Editing a nanobody against an Actinomadura DUF4242 domain-containing protein

The target was a DUF4242 domain-containing protein from Actinomadura: MPRYLVQRNFADGLFIPVDADGAKACLDVVEENAKHGVTWVHSYVSPDKSVSYCIYDGPSPAAIREAAQAANLPADQITEVSVLDPYFYH

The starting nanobody, numbered sequentially along its chain, was: QVQLVESGGGLVQAGDSLRLSCAASGRTSIMIEMGWFRQAPGKERERVASIAIYTGRTDYADSVKGRFTISRDNAKRTLYLQMNTLKPEDTAVYYCAARFLSGKEYWGQGTQVTVSS

The two are predicted to dock like this:
Amino acid sequence: MPRYLVQRNFADGLFIPVDADGAKACLDVVEENAKHGVTWVHSYVSPDKSVSYCIYDGPSPAAIREAAQAANLPADQITEVSVLDPYFYH
Amino acid sequence: QVQLVESGGGLVQAGDSLRLSCAASGRTSIMIEMGWFRQAPGKERERVASIAIYTGRTDYADSVKGRFTISRDNAKRTLYLQMNTLKPEDTAVYYCAARFLSGKEYWGQGTQVTVSS
Repeated sequence: MPRYLVQRNFADGLFIPVDADGAKACLDVVEENAKHGVTWVHSYVSPDKSVSYCIYDGPSPAAIREAAQAANLPADQITEVSVLDPYFYH
Repeated sequence: QVQLVESGGGLVQAGDSLRLSCAASGRTSIMIEMGWFRQAPGKERERVASIAIYTGRTDYADSVKGRFTISRDNAKRTLYLQMNTLKPEDTAVYYCAARFLSGKEYWGQGTQVTVSS
């Protein structure tokens, strides 16, 4: 399964409450992604919440764009990537 | 694109009740919160009530606690504000708003509520 880095820009700031509402919203995003064969690995979010860098496994950039549209999330740049992990070389 | 359309405003007397509705249409998935705001002439817009979409948790401005009730019908994609024991100071344009995971906010055009003595 190819791996992608998805950059998302949030003009108004990513809004994920740190509570049950945020948790349920994230689960709903995961369920929506699964309909497109897209699996969320993890994300990095800037301190001001203006940008995220999300790591996804999926069949194509088109599948990632469809999943993002269905979740009302931006997908401003999608780049195929590989893992480089220091423990891999030991 | 999301559209919010308010209805149910009008002219009523102090002590009366009124129910506002807000119909949401378009792409509404992964909405986090909806709410009612109001703006009286010469004043800043203020939050009246809000509801979290997933848990249903509500929050109210102190000035309306015990008199106003926010609710939502998920099947109809409609937000309500039940306003009881209306006072002249409740006179304002009432706006429906929705906030999404992306941080994006959508607002309705507003509906006028006028409370006379």

All structures and binding effects here were predicted by a model, and experiments might tell a different story.

Round 1. With Tyr54Leu/Gly103Tyr, predicted affinity fell sharply, and the model could not place the nanobody reliably. In CDR2 of the parent, the best design so far, Tyr54 lay against the target's helical Lys24, Ala25 and Asp28 and hydrogen-bonded to Asp28, something a leucine side chain cannot do. Gly103, in CDR3, only grazed a target loop, where a ring may have been too bulky. Either edit could have been responsible.

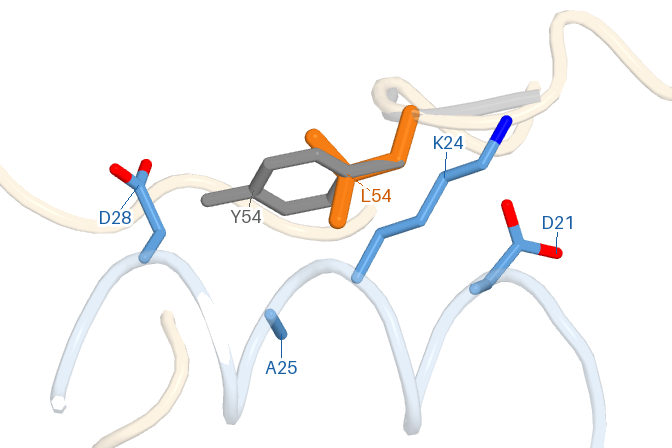
Tyr54Leu laid onto the parent's pose near Asp21, Lys24, Ala25 and Asp28, with the old side chain gray, the new one orange and target residues blue. Dashes in these pictures mark polar contacts in a single prediction; some don't hold up in repeat predictions, and the text doesn't count them.

Round 2. Ile30Met/Ile32Thr/Tyr54Phe sent predicted affinity far down, leaving no trustworthy pose. In the parent's CDR1, Ile30 touched target Asp28, Val29 and Ala71, while Ile32 rested on target Phe15 and Pro17. Methionine is more flexible, threonine more polar, and phenylalanine lacks the hydroxyl that bonded to Asp28, so there were several plausible causes.

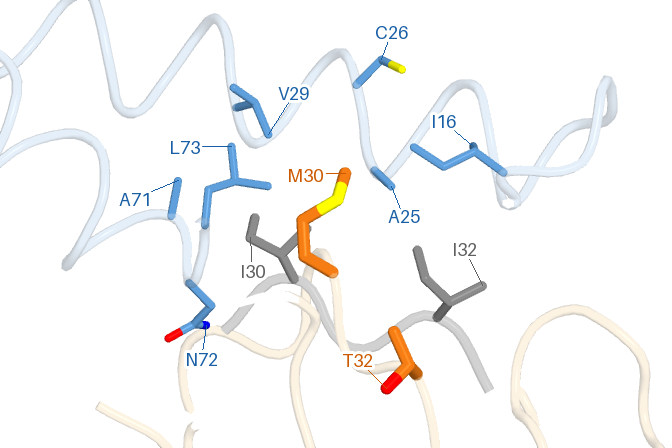
Ile30Met and Ile32Thr, with target Ile16, Ala25, Cys26, Val29, Ala71, Asn72 and Leu73.

Round 3. Tyr54Leu was tried alone, and predicted affinity fell steeply. Once more the binding mode was uncertain. This edit was therefore enough to do the damage without Gly103Tyr, presumably because it removed both the flat ring against the target helix and the hydrogen bond to Asp28.

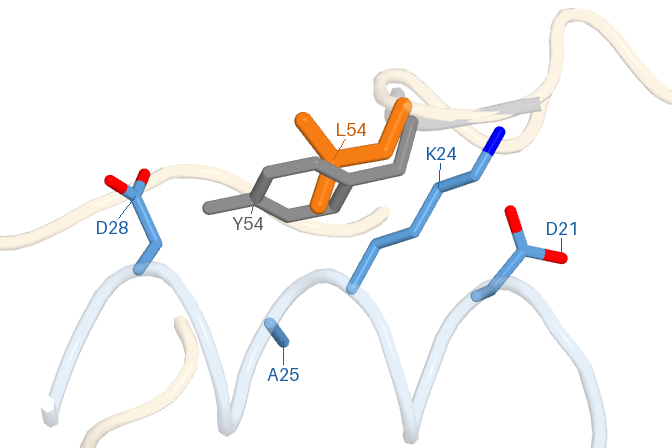
Tyr54Leu laid onto the parent's pose, beside target Asp21, Lys24, Ala25 and Asp28.

Round 4. Ile30Leu/Ser102Thr raised predicted affinity, and this design became the parent. Leu30 kept target Val29 but traded Asp28 and Ala71 for Ala25 and Leu73, a more hydrophobic setting that may have suited it. Thr102, in CDR3, met target Phe10 as serine had. The binder's Arg27 exchanged a backbone hydrogen bond with Asn72 for a bond to the backbone of Ala70, and its Leu101 moved from Leu73 to Leu14. Neither edit could be credited alone.

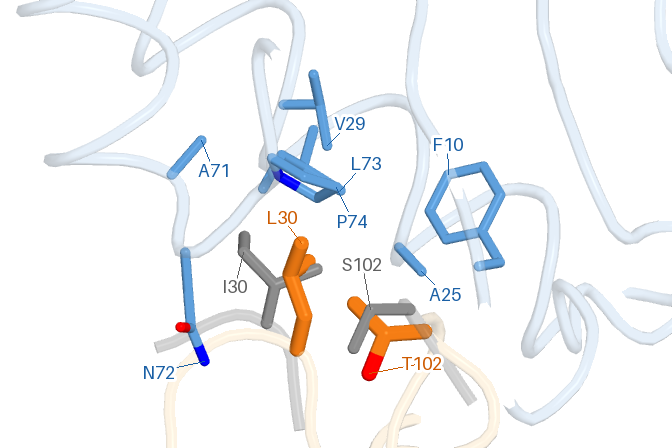
Ile30Leu and Ser102Thr, with target Phe10, Ala25, Val29, Ala71, Asn72, Leu73 and Pro74.

Round 5. After Phe100Asn/Thr102Tyr, predicted affinity fell a long way, and no dependable complex emerged. The parent's Phe100 only brushed target Phe15 and Asn72, though its ring may have helped shape CDR3. Tyrosine may also have been too large for the spot beside target Phe10 where Thr102 sat.

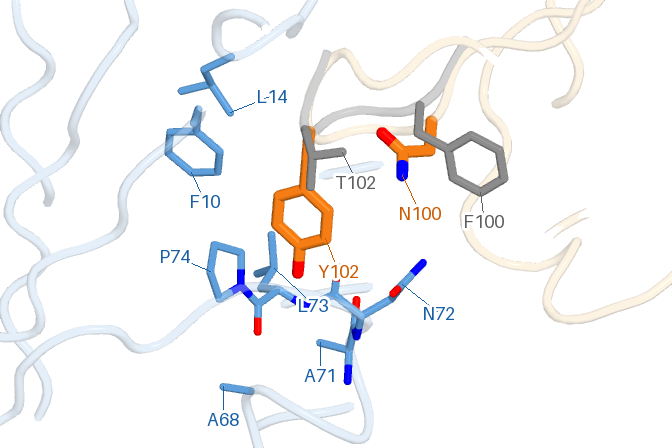
Thr102Tyr and Phe100Asn laid onto the parent's pose, with target Phe10, Leu14, Ala68, Ala71, Asn72, Leu73 and Pro74.

Round 6. Leu30Ser/Leu101Tyr brought a large fall in predicted affinity, with the pose unresolved. Serine offered little to replace Leu30 against target Ala25, Val29 and Leu73. Leu101 had nestled against target Leu14 and Ile16 while forming a backbone-to-backbone hydrogen bond with Phe15, and a bigger ring may have disturbed that close approach.

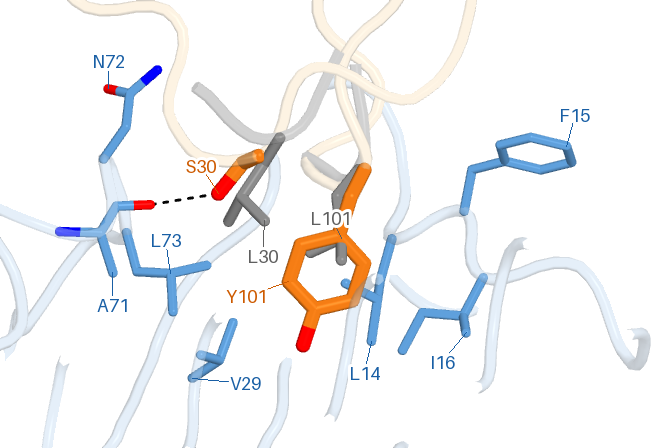
Leu101Tyr and Leu30Ser, with target Leu14, Phe15, Ile16, Val29, Ala71, Asn72 and Leu73.

Round 7. With Ser29Arg/Ile53Lys/Arg99Ile, predicted affinity rose, and all three edits were carried forward. Ser29, in CDR1, had engaged only target Asn72. Arg29 kept the backbone hydrogen bond there, added salt bridges to Asp28 and Glu32, lay against Glu32 and Ala71, and bonded to the backbone of Ala70, despite the like charge of target Lys35 nearby. Position 53 had no lasting contact before or after, and Ile99 touched target Phe15 as arginine had. Pairing with the acidic helix face seemed the likeliest benefit, although it was not isolated.

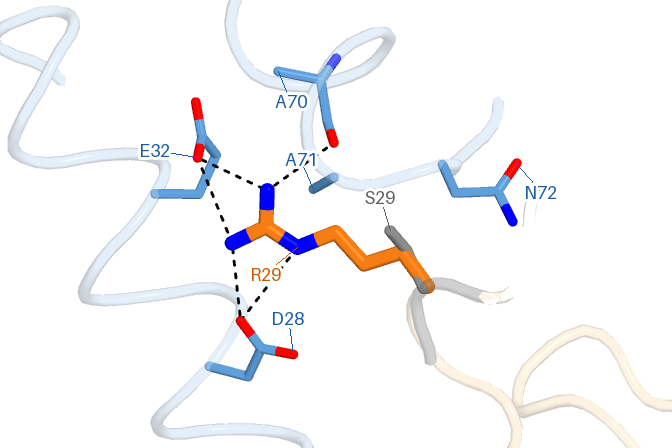
Ser29Arg, with target Asp28, Glu32, Ala70, Ala71 and Asn72.

Round 8. Predicted affinity fell heavily with Leu30Met/Thr102Val. Met30 kept target Val29 and picked up Ala25, but let go of Asp28 and Leu73. Val102 still met target Phe10, without threonine's hydroxyl. The binder's Tyr54 gained contact with Asp21, while Arg27 lost its hydrogen bond to Asn72 and Ile99 left Phe15. These modest shifts did not fully explain so large a fall.

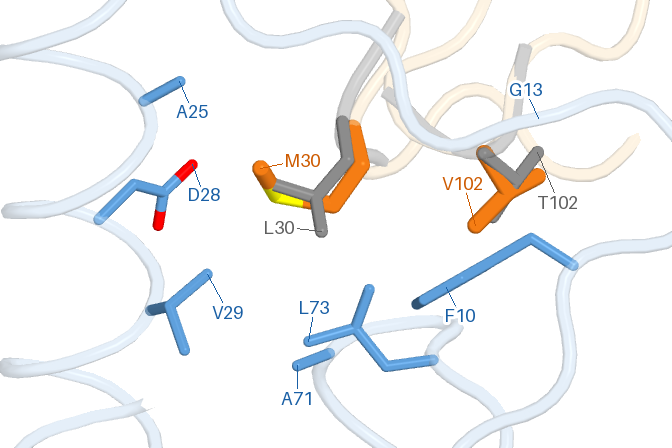
Leu30Met and Thr102Val, with target Phe10, Gly13, Ala25, Asp28, Val29, Ala71 and Leu73.

Round 9. Leu30Asn/Thr55Asp/Leu101Asn lowered predicted affinity greatly, and the model found no convincing arrangement. Both leucines had covered largely hydrophobic target surface, a poor match for asparagine. Thr55, in CDR2, had touched target Ala20, Asp21 and Lys24 and hydrogen-bonded to Asp21, which would probably repel an aspartate.

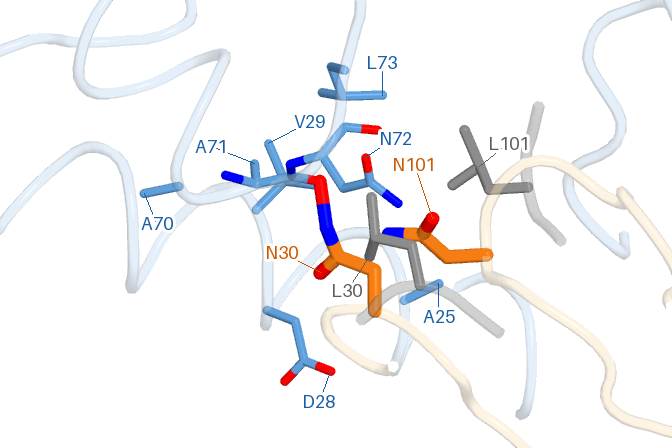
Leu101Asn and Leu30Asn, with target Ala25, Asp28, Val29, Ala70, Ala71, Asn72 and Leu73.

Round 10. Arg27Tyr/Thr55Pro/Gly103Lys made predicted affinity fall sharply, with no reliable pose to inspect. Arg27, in CDR1, had hydrogen-bonded to target Asn72 and the backbone of Gln69, a reach that tyrosine might not reproduce. Proline has neither the hydroxyl nor the backbone NH that Thr55 could offer target Asp21. Lysine added bulk where Gly103 skimmed target Asp12, Gly13 and Phe15.

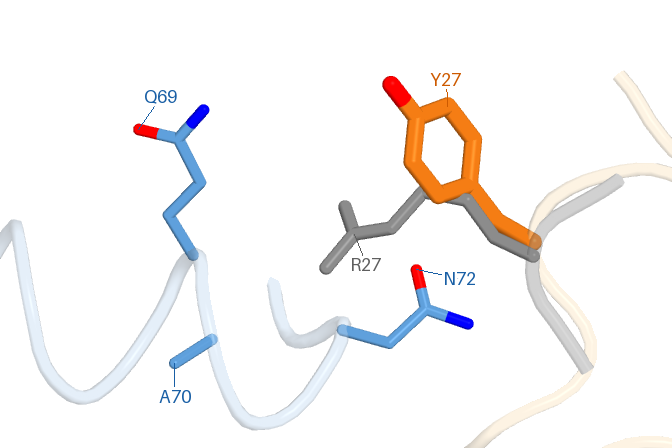
Arg27Tyr laid onto the parent's pose, beside target Gln69, Ala70 and Asn72.

Round 11. For Arg29Ile/Ile32Val/Thr102Asn, the fall in predicted affinity was again large, and the nanobody's placement was doubtful. Isoleucine could not form Arg29's salt bridges to target Asp28 and Glu32. Valine shortened the side chain facing target Phe15 and Pro17, and asparagine put a more polar group beside Phe10. Any of these might have contributed.

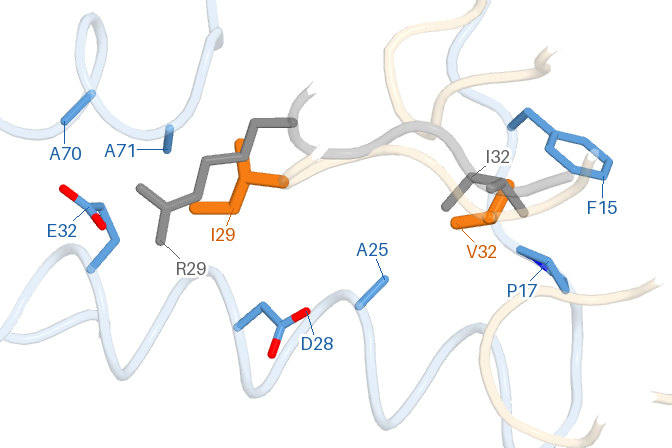
Arg29Ile and Ile32Val, with target Phe15, Pro17, Ala25, Asp28, Glu32, Ala70 and Ala71.

Round 12. Phe100Trp/Gly103His left predicted affinity far below the parent's, without a settled binding mode. Both original residues made only glancing contact, Phe100 with target Phe15 and Asn72, and Gly103 with Asp12, Gly13 and Phe15. Lost contacts thus explained little, and crowding or an altered CDR3 shape was a possible cause.

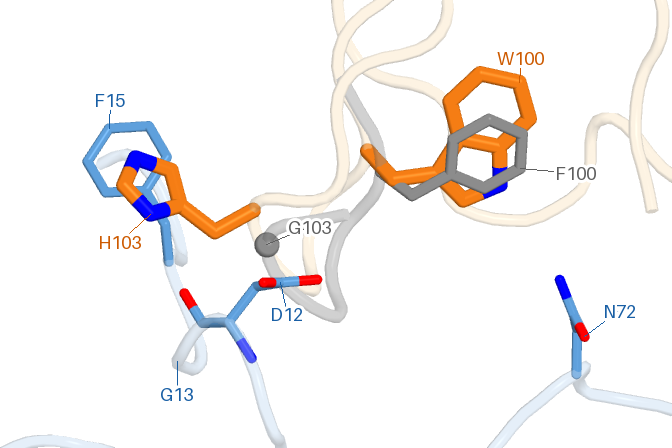
Gly103His and Phe100Trp, with target Asp12, Gly13, Phe15 and Asn72.

Round 13. Predicted affinity fell with Arg29Lys/Ala52Leu/Arg57Leu. Lys29 preserved the salt bridges to target Asp28 and Glu32, but lost the bond to Ala70's backbone and the close fit against Glu32, and the binder's Arg27 lost its bond to Asn72. In CDR2, Leu52 touched target Asp21 more fully than alanine had, Lys53 gained a salt bridge to Asp28, and position 57 stayed out of steady contact. Arginine at 29 may have supplied more than charge, though the other edits clouded that reading.

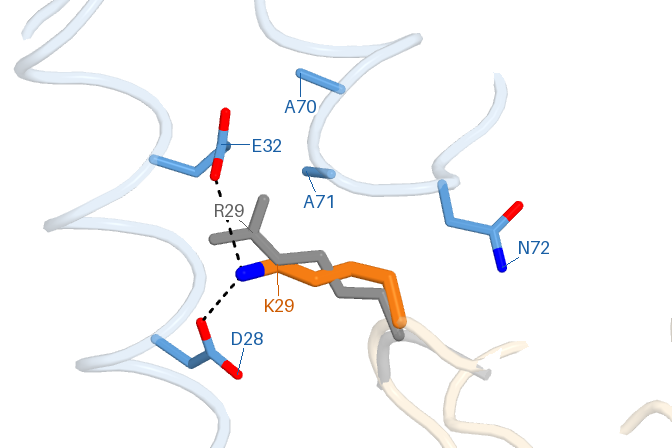
Arg29Lys, with target Asp28, Glu32, Ala70, Ala71 and Asn72.

Round 14. With Ala52Arg alone, predicted affinity rose, giving a new parent. Alanine had scarcely reached target Asp21. Arginine lay along Pro17 and Asp21 and formed salt bridges with Asp19 and Asp21, while the binder's Tyr54 gained a backbone hydrogen bond to Asp21. The gain belonged to this edit, most likely because a long, positive side chain complemented the acidic patch where the target's loop entered its helix.

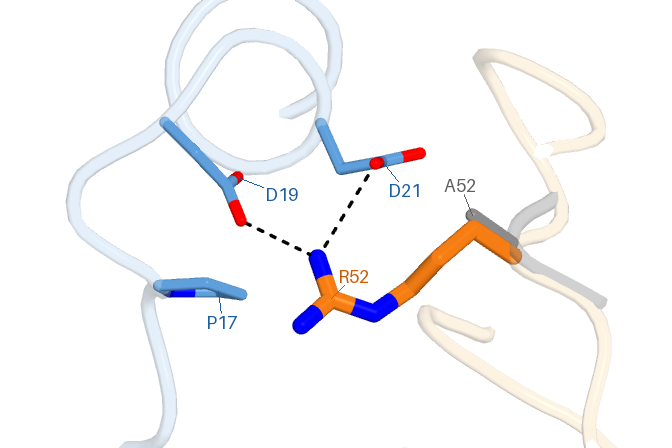
Ala52Arg, with target Pro17, Asp19 and Asp21.

Round 15. Arg29Ser/Thr102Ser restored two starting residues, and predicted affinity fell. Ser29 maintained contact with target Ala70, Ala71 and Asn72 but had no salt bridges to Asp28 or Glu32. Ser102 still touched target Phe10. The binder's Leu30 shifted from Asp28 to Ala71, and Thr55 lost Lys24. The missing charge pairs were the most evident explanation, though a contribution from position 102 remained possible.

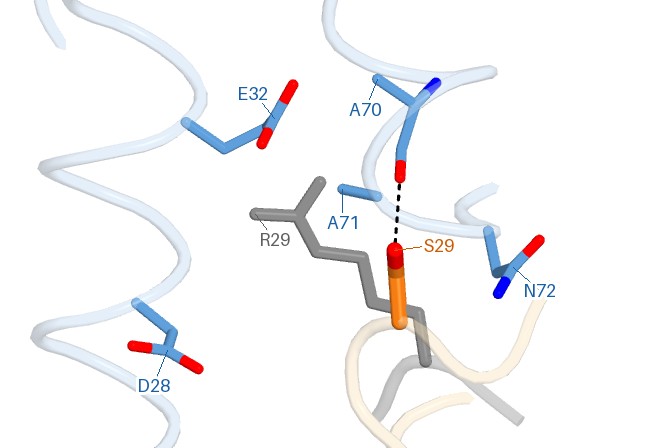
Arg29Ser, with target Asp28, Glu32, Ala70, Ala71 and Asn72.

Round 16. Arg29Leu/Ile99Val also lowered predicted affinity. Leu29 retained only the contact with target Ala71, giving up the salt bridges and hydrogen bonds, whereas Val99 still met Phe15. Again the binder's Leu30 lost Asp28 and Thr55 lost Lys24. A hydrocarbon side chain appeared to be a poor substitute on this charged surface.

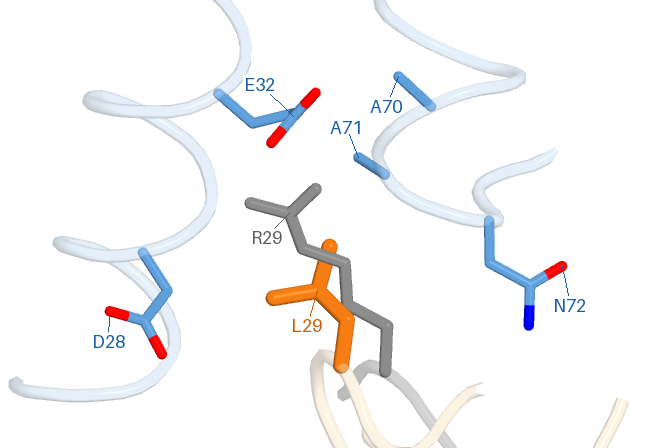
Arg29Leu, with target Asp28, Glu32, Ala70, Ala71 and Asn72.

Round 17. With Leu30Trp/Arg52Lys, predicted affinity fell steeply. Trp30 left target Leu73 and spread over Asp28, Val29, Glu32, Ala70, Ala71 and Asn72, bonding to Ala70's backbone. Meanwhile the binder's Arg29 lost its hold on Ala70, Ala71 and Asn72, suggesting that the ring had displaced it. Lys52 kept the salt bridge to target Asp19 and still touched Asp21, but lost the Asp21 salt bridge and the Pro17 contact. Tryptophan's wider footprint did not save the design.

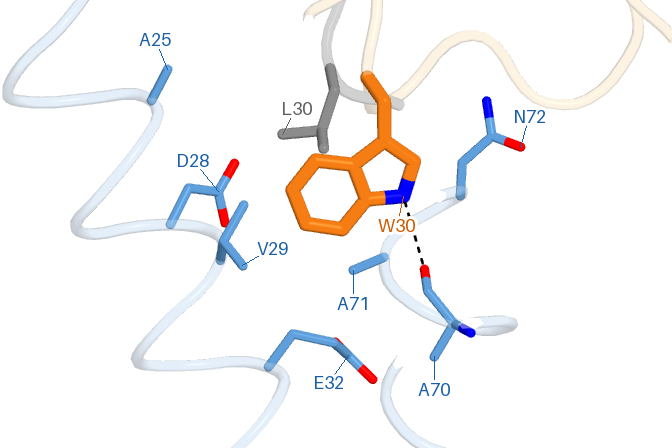
Leu30Trp, with target Ala25, Asp28, Val29, Glu32, Ala70, Ala71 and Asn72.

Round 18. Arg27Phe/Thr55Arg produced a large fall in predicted affinity. Phe27 still touched target Asn72 but lost the hydrogen bonds to it and to the backbone of Gln69 and Ala70. Arg55 kept Ala20 and its backbone bond to Asp21, but lost Lys24 and threonine's side-chain bond, and formed no salt bridge. The binder's Arg29 also loosened from Asp28, Glu32 and Asn72. Positive charge near Asp21 apparently needed the right placement to be useful.

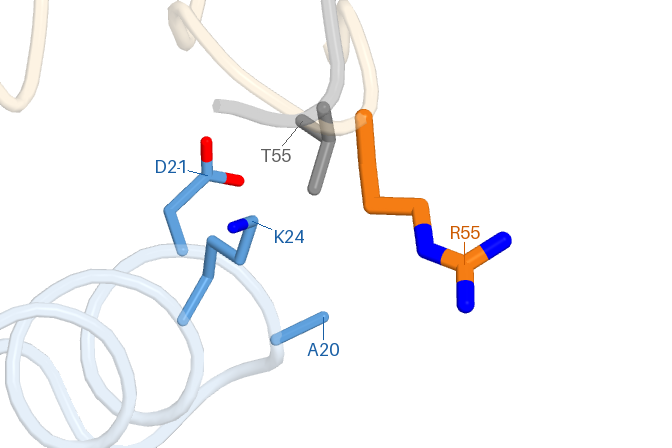
Thr55Arg, with target Ala20, Asp21 and Lys24.

The best design overall came from round 14 and carried Ser29Arg/Ile30Leu/Ala52Arg/Ile53Lys/Arg99Ile/Ser102Thr. Its predicted affinity was far above that of the start, and its interface was modelled with confidence.

Its sequence was: QVQLVESGGGLVQAGDSLRLSCAASGRTRLMIEMGWFRQAPGKERERVASIRKYTGRTDYADSVKGRFTISRDNAKRTLYLQMNTLKPEDTAVYYCAAIFLTGKEYWGQGTQVTVSS

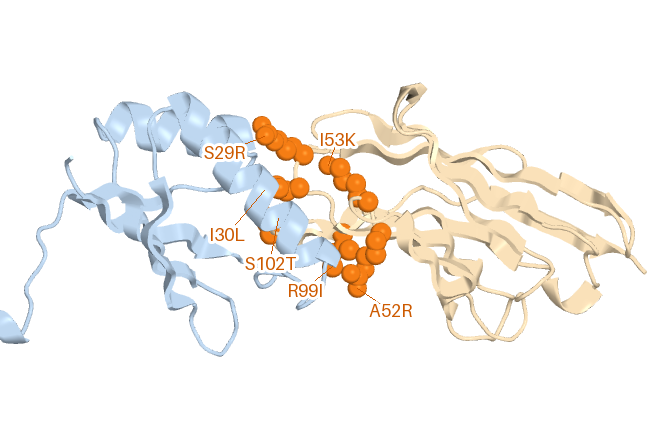
The whole final complex, with the target pale blue, the binder pale orange and the side chains that differ from the start as orange spheres.

The predictions favored a binder that met the target's acidic patches with well-placed arginines: Arg52 at Asp19 and Asp21, and Arg29 at Asp28 and Glu32. The binder's Arg27 supplied hydrogen bonds to Gln69, Ala70 and Asn72. Along the target helix, the preferred residues were Tyr54, with its ring and its bond to Asp28, and the small, polar Thr55 at Asp21.

Hydrophobic surfaces were best served by medium-sized aliphatic side chains: the binder's Leu30 against Val29 and Leu73, Ile32 against Phe15 and Pro17, Ile99 against Phe15, and Leu101 against Leu14 and Ile16, with its backbone paired to Phe15. A compact Thr102 suited target Phe10.

The predictions argued against leucine at binder position 54, polar replacements for the leucines at 30 and 101, methionine or tryptophan at 30, extra bulk at 100 to 103, and replacing the contacting arginines, even with lysine. Only Tyr54Leu and Ala52Arg were tested alone, so the other preferences remained inferences from combined edits.